# Redesigning a minibinder against S-adenosylmethionine decarboxylase

The target is S-adenosylmethionine decarboxylase proenzyme from Eubacteriales.

Target sequence: MAYQLFLDLYDCNKNKIDDLELVTEIAHKAISDIGAYIVEECSHKFSPIGITYIAVISTSHFSIHTWPEYGYAAIDIFSCDKKIPDSIGEFLKNAFEAKSIKQNRFNRDIKGGA

Starting binder: SELEVLESRLEELEVIQEKFRKKAEKVKEKIEEAEGGGDDDEVSELEFRLAIINSVIENLSFQMEFVRKLMAQA

Predicted structure:
Amino acid sequence: MAYQLFLDLYDCNKNKIDDLELVTEIAHKAISDIGAYIVEECSHKFSPIGITYIAVISTSHFSIHTWPEYGYAAIDIFSCDKKIPDSIGEFLKNAFEAKSIKQNRFNRDIKGGA
Amino acid sequence: SELEVLESRLEELEVIQEKFRKKAEKVKEKIEEAEGGGDDDEVSELEFRLAIINSVIENLSFQMEFVRKLMAQA
């Protein structure tokens, strides 16, 4: 059984969600709080604005996609064998200074992988 | 233009997704090697790794779909 968290951040600090180094540092802190280590990662800055951060971590994946023009960040946390800590949403909300968040949690069947 | 920016983001997301598809293929090769060696614990670990990489590929597909919807509205 796998655990999925979709986190939508609204009205974020537009400069923070467009700062590649900062987004990457925040992601590293979140991954550390999950208790995982990074296997692979990609930090990518789009022109003129926007960021995609992706990490394959020891038991899960972590992604951040930002849309500074909307003050929006989409965060996806997937864990194959561990529940995702309840504190992660509040940490990310505060780190990006989002005024509100939406969280959706699911159990996923991983048998359908490619 | 807005459309050109969105087209560029779509293309860059496709490049990122292809990198992860290549990583998935390498993990599949390692699974075959581990199965040949009879290392069931390694097979299980690699299968979890593959599932994680496949979830990244899916996440990128959702992002590309979102970009395509924005392009249709532009």
């Amino acid at each position: 059984m796998a655990y999925q968290l979709f986190l939508d951040l609204y009205d974020c600090n537009k400069n923070k969600i467009d700062d590649l180094e900062l987004v990457t540092e925040i992601a590293h802190k979140a991954i550390s709080d999950i208790g995982a280590y990074i296997v692979e990662e990609c930090s990518h800055k789009f022109s003129p604005i926007g960021i995609t951060y992706i990490a394959v971590i020891s038991t899960s994946h972590f992604s951040i996609h930002t849309w500074p023009e909307y003050g929006y960040a989409a965060i996806d946390i997937f864990s194959c064998d561990k529940k995702i800590p309840d504190s992660i949403g509040e940490f990310l909300k505060n780190a990006f200074e989002a005024k509100s968040i939406k969280q959706n949690r699911f159990n996923r069947d991983i048998k359908g992988g490619a | 233009s807005e459309l050109e920016v969105l087209e560029s983001r779509l293309e860059e997301l496709e490049v990122i997704q292809e990198k992860f598809r290549k990583k998935a293929e390498k993990v599949k090769e390692k699974i075959e090697e581990a199965e040949g060696g009879g290392d069931d614990d390694e097979v299980s670990e690699l299968e979890f790794r593959l599932a994680i990489i496949n979830s990244v590929i899916e996440n990128l597909s959702f992002q590309m779909e979102f970009v395509r919807k924005l392009m249709a509205q532009a």

Every structure and outcome here is a computed prediction, and no affinity has been measured.

## The faces of the two helices

Round 1 combines Arg9→Phe, Phe20→His, Lys23→His and Ser55→Thr, which seem to hurt predicted binding badly. No reliable pose emerges. In the starting design, our first template, Arg9 hydrogen-bonds to the backbone of target Thr66, Phe20 covers target Cys42 and Ile54, Lys23 pairs with target Glu40, and Ser55 hydrogen-bonds to target His61. Any of these could be disrupted.

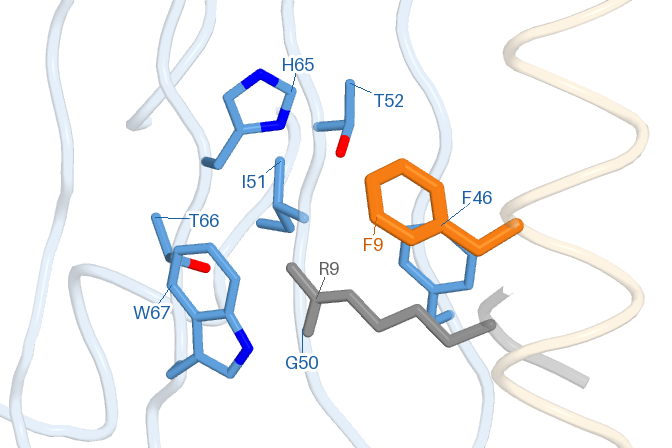
Arg9→Phe near target Phe46, Thr66 and Trp67, with the old side chain gray, the new one orange and target residues blue. In every panel, a dashed line is a polar contact in that particular model; only those that persist from model to model count as bonds in the text.

Once Glu12→Ile and Glu47→Phe are introduced in round 2, the modelled interaction persists essentially unaltered, and the template stays. Ile12 trades a hydrogen bond to target His44 for packing against that ring and still touches target Phe46. Neither residue at binder position 47 makes a lasting contact.

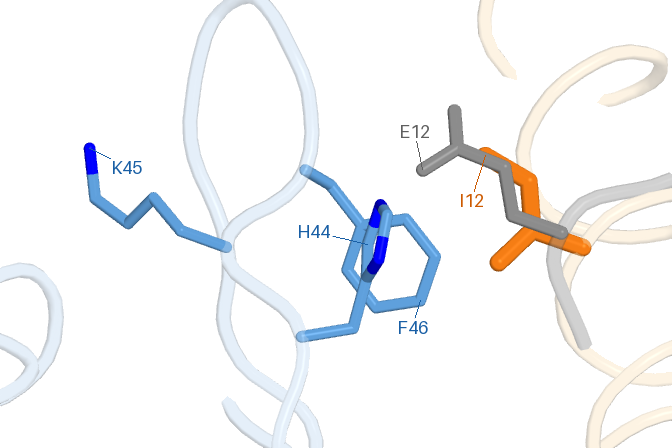
Glu12→Ile beside target His44 and Phe46.

In round 3, Phe20→Leu, Lys28→Glu, Ile53→Leu and Leu60→Gln severely compromise predicted affinity, leaving the pose uncertain. Binder positions 28 and 53 had little or no contact. Phe20 and Leu60 both rested on target Ile54, so shrinking one and making the other polar may uncover a hydrophobic patch.

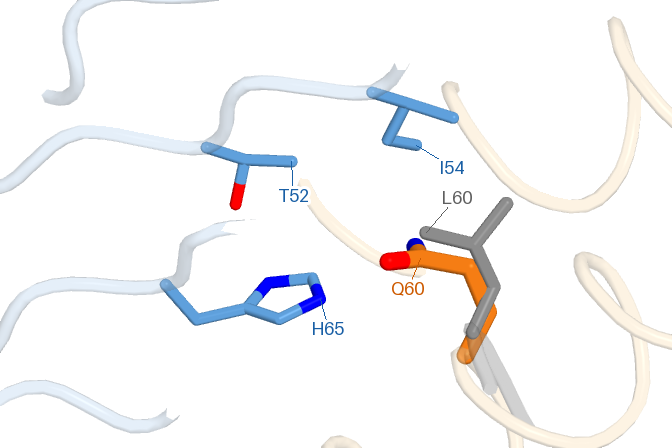
Leu60→Gln near target Thr52, Ile54 and His65.

Round 4's Glu12→Arg, Phe20→Leu, Phe48→Tyr and Leu70→Val leave the computed hold far looser, again without a dependable pose. Phe20 is now a recurring suspect, but the binder also reverses a charge beside target His44 and alters its packing on target Cys80 and Trp67.

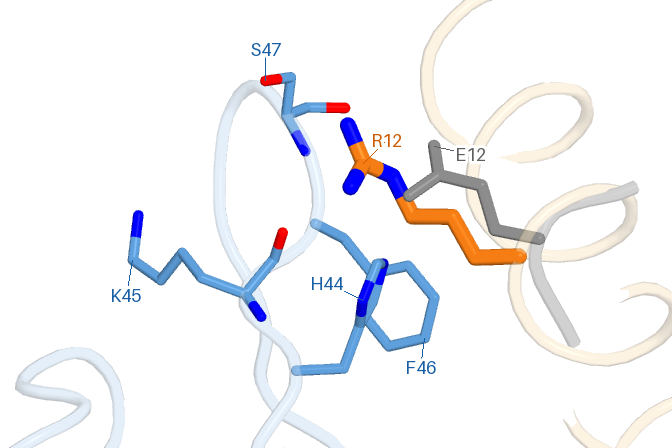
Glu12→Arg, laid onto the template's pose, near target His44 and Phe46.

## Helix 2 and the surface around target His61 and Asp76

Round 5 brings Glu2→Arg, Glu47→Phe, Ile52→Val and Phe62→Arg, which seem to help predicted binding. All four enter the template. Two previously idle positions find acidic partners: Arg2 forms a salt bridge with target Glu69 and a hydrogen bond to target Tyr70, while Arg62 pairs with target Asp76. Val52 keeps most of isoleucine's packing, and Phe47 has no steady partner. Charge complementarity is a plausible cause, though no substitution is tested alone.

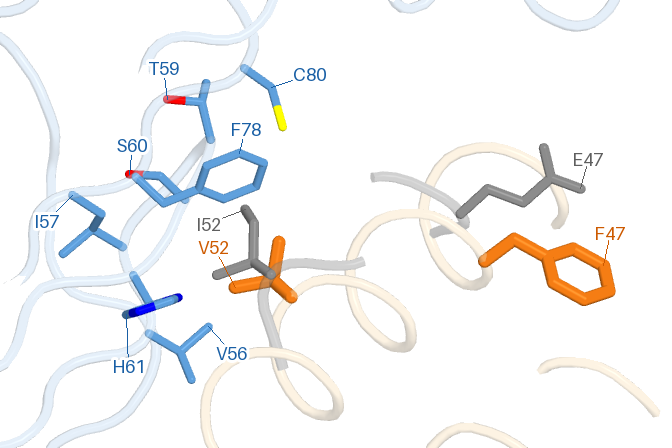
Ile52→Val and Glu47→Phe, with target Val56, Ser60, His61 and Phe78.

With Glu12→Ile, Arg49→Gln, Asn59→Asp and Gln63→Asp in round 6, the modelled interaction is about as strong as before, so the template stands. Gln49 lets go of target Val39. Both aspartates hydrogen-bond to target His65, perhaps offsetting the repulsion between Asp59 and target Asp76.

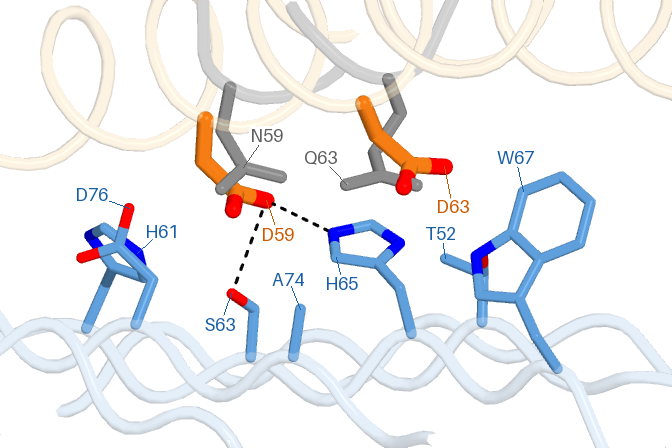
Asn59→Asp and Gln63→Asp near target Ser63, His65 and Asp76.

Arg9→Ser and Val52→Tyr, in round 7, sharply reduce predicted affinity and yield no trustworthy pose. Serine is probably too short to reach target Phe46 and Trp67 as arginine did, and tyrosine may crowd valine's place against target Val56, Ser60 and His61.

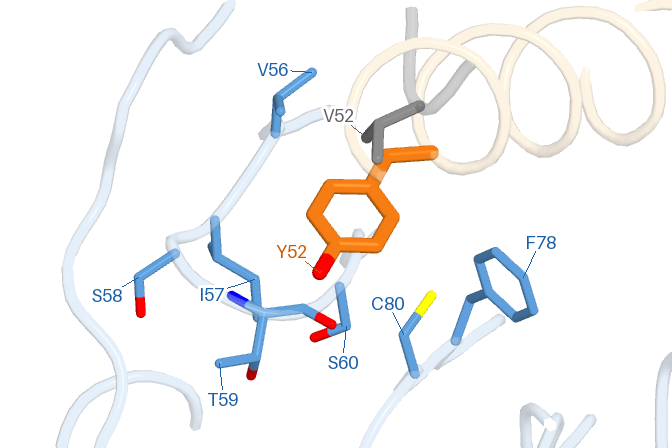
Val52→Tyr near target Val56, Ser60 and Phe78.

## The middle of helix 1 and the site around position 52

In round 8, Glu12→Ile, Leu13→His, Ile16→Met and Glu32→Ala leave the computed hold as it was, and none is kept. His13 exchanges packing on target Phe46 for a hydrogen bond to target Thr52. Met16 shifts from target Cys42 and His44 to Ser43 and Thr52, while Ala32 stays out of contact. This stretch seems to accept alternative contacts.

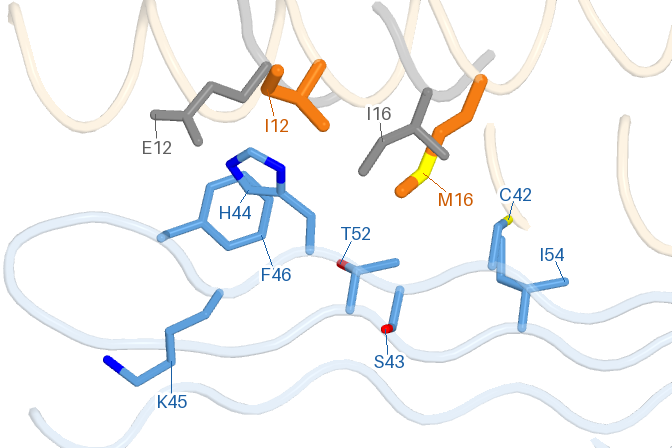
Ile16→Met and Glu12→Ile near target Ser43, His44, Phe46 and Thr52.

Round 9 tries Lys23→Tyr, Val52→Gln, Ile53→Gln and Val67→Tyr, which appear to hurt predicted binding greatly. Tyr23 replaces the salt bridge to target Glu40 with a hydrogen bond. Gln52 bonds to the backbone of target Ile57 and Ser58 but leaves His61. Tyr67 bonds to target Trp67, while binder Arg9 and Leu70 lose that ring. The new hydrogen bonds apparently do not repay the lost packing and charge pairing.

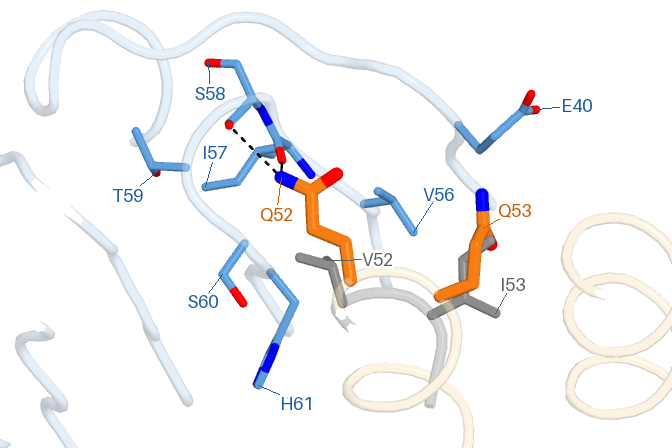
Val52→Gln and Ile53→Gln near target Glu40, Val56, Ile57 and Ser58.

After Glu12→Gly, Leu13→Met, Val52→Glu and Gln63→Glu in round 10, the modelled interaction weakens drastically and the pose is unresolved. Glycine can destabilize a helix, and glutamate puts a charge where valine packed closely. Either could contribute.

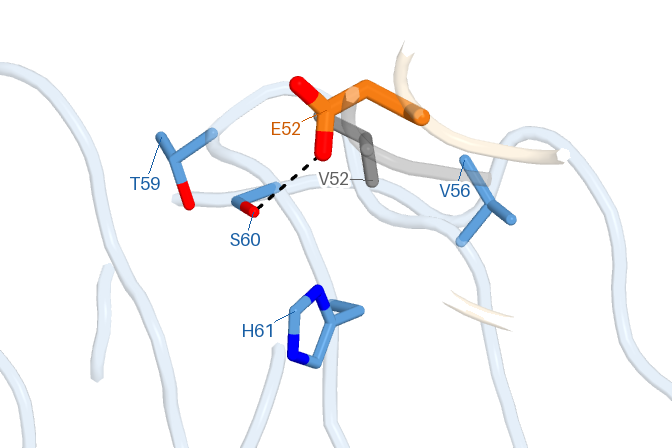
Val52→Glu beside target Val56, Thr59, Ser60 and His61.

## The core of helix 2 and the edge at target Lys111

Round 11's Arg2→Gln, Ile16→Met, Lys19→Tyr and Val56→Glu heavily compromise predicted affinity, with no credible pose. Met16 was tolerated earlier and Lys19 had no steady contact. Suspicion falls on losing the salt bridge to target Glu69 and placing a charge against target Ile54.

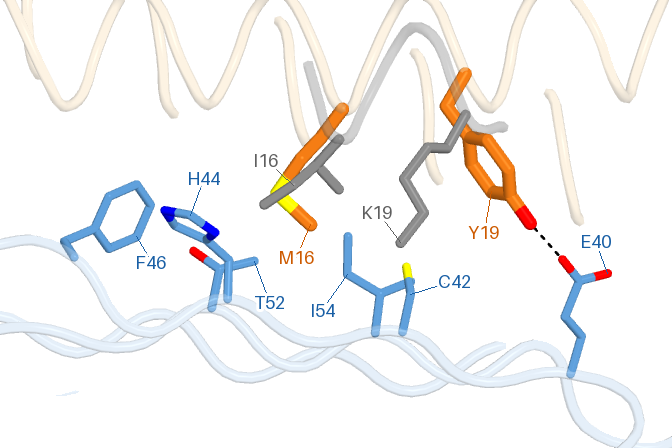
Ile16→Met and Lys19→Tyr near target Glu40, Cys42 and His44.

Val52→Ile, Val56→Ile, Asn59→Ala and Gln63→Met leave the computed hold much looser in round 12. All four still touch the target, but alanine cannot make asparagine's hydrogen bonds to target Ser63, His65 and Asp76. Binder Arg2 also loses its salt bridge, hinting that the bulkier core shifts the fit.

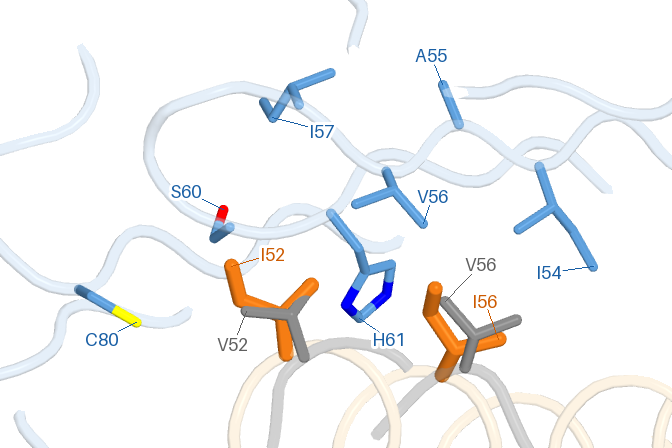
Val52→Ile and Val56→Ile near target Ile54, Ser60, His61 and Cys80.

Round 13 pairs Ser44→Glu with Asn59→Ser, and the pair seems to help predicted binding. Both join the template. Glu44 makes a new salt bridge with target Lys111, and Ser59 preserves all three of asparagine's hydrogen bonds. The smaller residue may let helix 2 settle closer, since binder Phe47 and Phe48 now reach target Ile110, and Ala51 meets target Phe78.

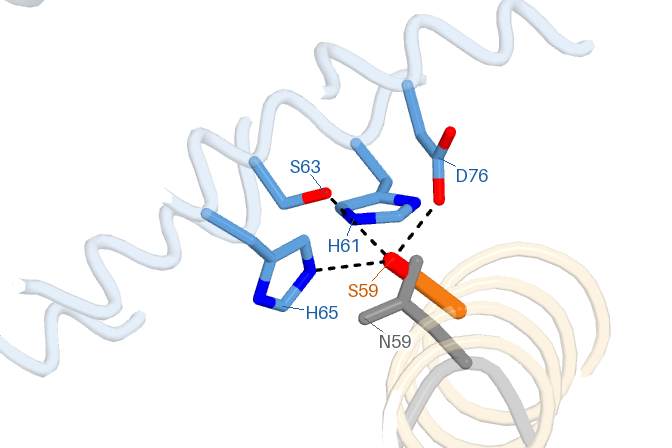
Asn59→Ser among target His61, Ser63, His65 and Asp76.

Once Glu44→His and Phe47→Gln are introduced in round 14, the modelled interaction barely changes, and the template is retained. Both positions lose their contacts with the target's Ile110–Lys111 edge. These contacts therefore look dispensable, which indirectly points to Ser59 as the source of the previous gain.

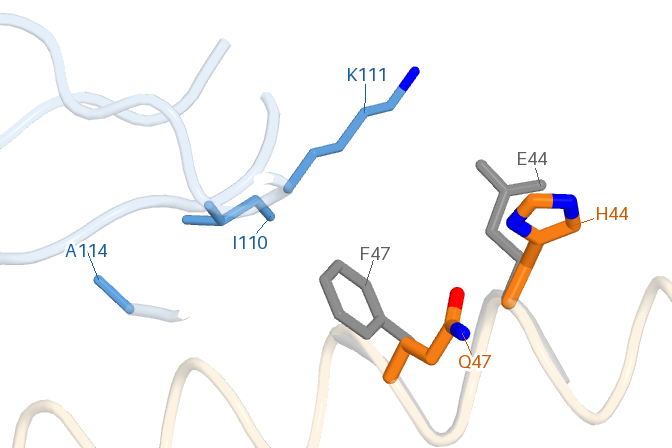
Phe47→Gln and Glu44→His near target Ile110 and Lys111.

## The surface around target Phe46, His65 and Trp67

In round 15, Glu12→Thr, Phe47→Glu, Ser59→Asp and Gln63→Pro compromise predicted affinity. Asp59 gives up serine's three hydrogen bonds for target Gln4 and Arg108, and lies near the like-charged target Asp76. Aspartate was tolerated here in round 6, so its charge alone is an incomplete explanation. Pro63 loses a hydrogen bond to target Trp67 and may distort the helix.

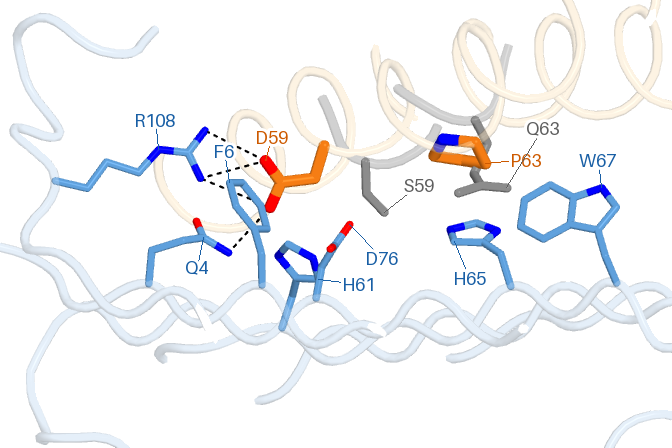
Ser59→Asp and Gln63→Pro near target His65, Trp67, Asp76 and Arg108.

Round 16's Arg9→Gly, Leu13→Phe, Val56→Leu and Leu70→Val leave the computed hold far looser, with no convincing pose. Binder positions 9 and 70, both on target Trp67, shrink, while positions 13 and 56 grow against target Phe46 and Ile54. Gaps and crowding are both plausible.

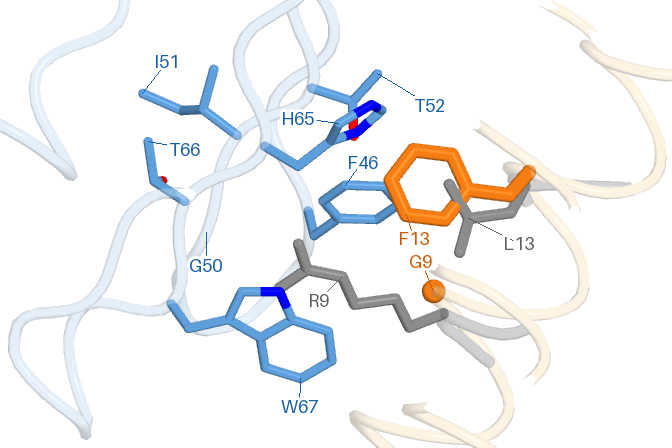
Arg9→Gly and Leu13→Phe, laid onto the template's pose, near target Phe46, Thr66 and Trp67.

Round 17 makes Arg2→Lys, Leu13→Ser, Ile16→Thr and Gln63→Leu, which seem to hurt predicted binding severely. Despite its charge, Lys2 engages neither target Glu69 nor Tyr70. Ser13 loses target Phe46, Thr16 only grazes target Ile54, and Leu63 packs on target Trp67 without glutamine's hydrogen bond. Helix 1 probably gives up too much contact at once.

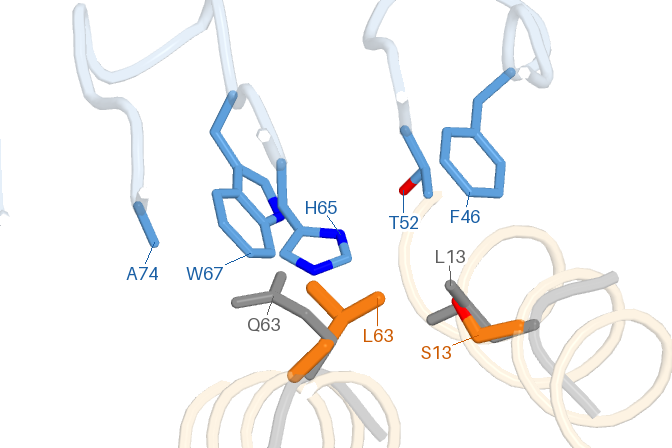
Gln63→Leu and Leu13→Ser near target Phe46, His65 and Trp67.

## What the target wants

The best design is the round 13 template, carrying Glu2→Arg, Ser44→Glu, Glu47→Phe, Ile52→Val, Asn59→Ser and Phe62→Arg. It is predicted to bind far better than the start, with a confidently modelled interface.

Final binder: SRLEVLESRLEELEVIQEKFRKKAEKVKEKIEEAEGGGDDDEVEELFFRLAVINSVIESLSRQMEFVRKLMAQA

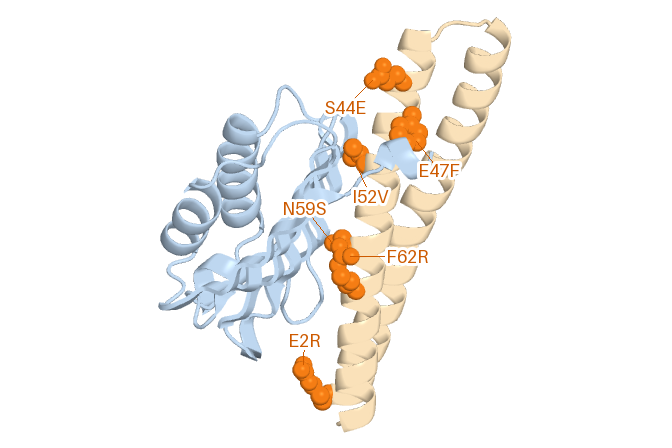
The final complex, with the target pale blue, the binder pale orange and side chains that differ from the start as orange spheres.

Because the substitutions came in groups, preferences at single positions are inferences. The predictions favor a closely fitted hydrophobic core: binder Phe20, Val56 and Leu60 on target Ile54, a compact Val52 against target Val56 and His61, and Leu70 on target Trp67. They also favor small hydrogen-bonding residues in helix 2, with Ser55 facing target His61 and Ser59 facing target Ser63, His65 and Asp76.

Long basic side chains suit the surrounding surface: Arg2 for target Glu69, Lys23 for target Glu40, Arg62 for target Asp76, and Arg9 across target Phe46 and Trp67. Binder positions 12, 44 and 47 are more permissive, and 13 and 16 accept some replacements that maintain contact.

The predictions argue against bulk or charge at binder positions 52 and 56, smaller residues at 9 and 20, short polar residues at both 13 and 16, and glycine or proline within the contacting helices.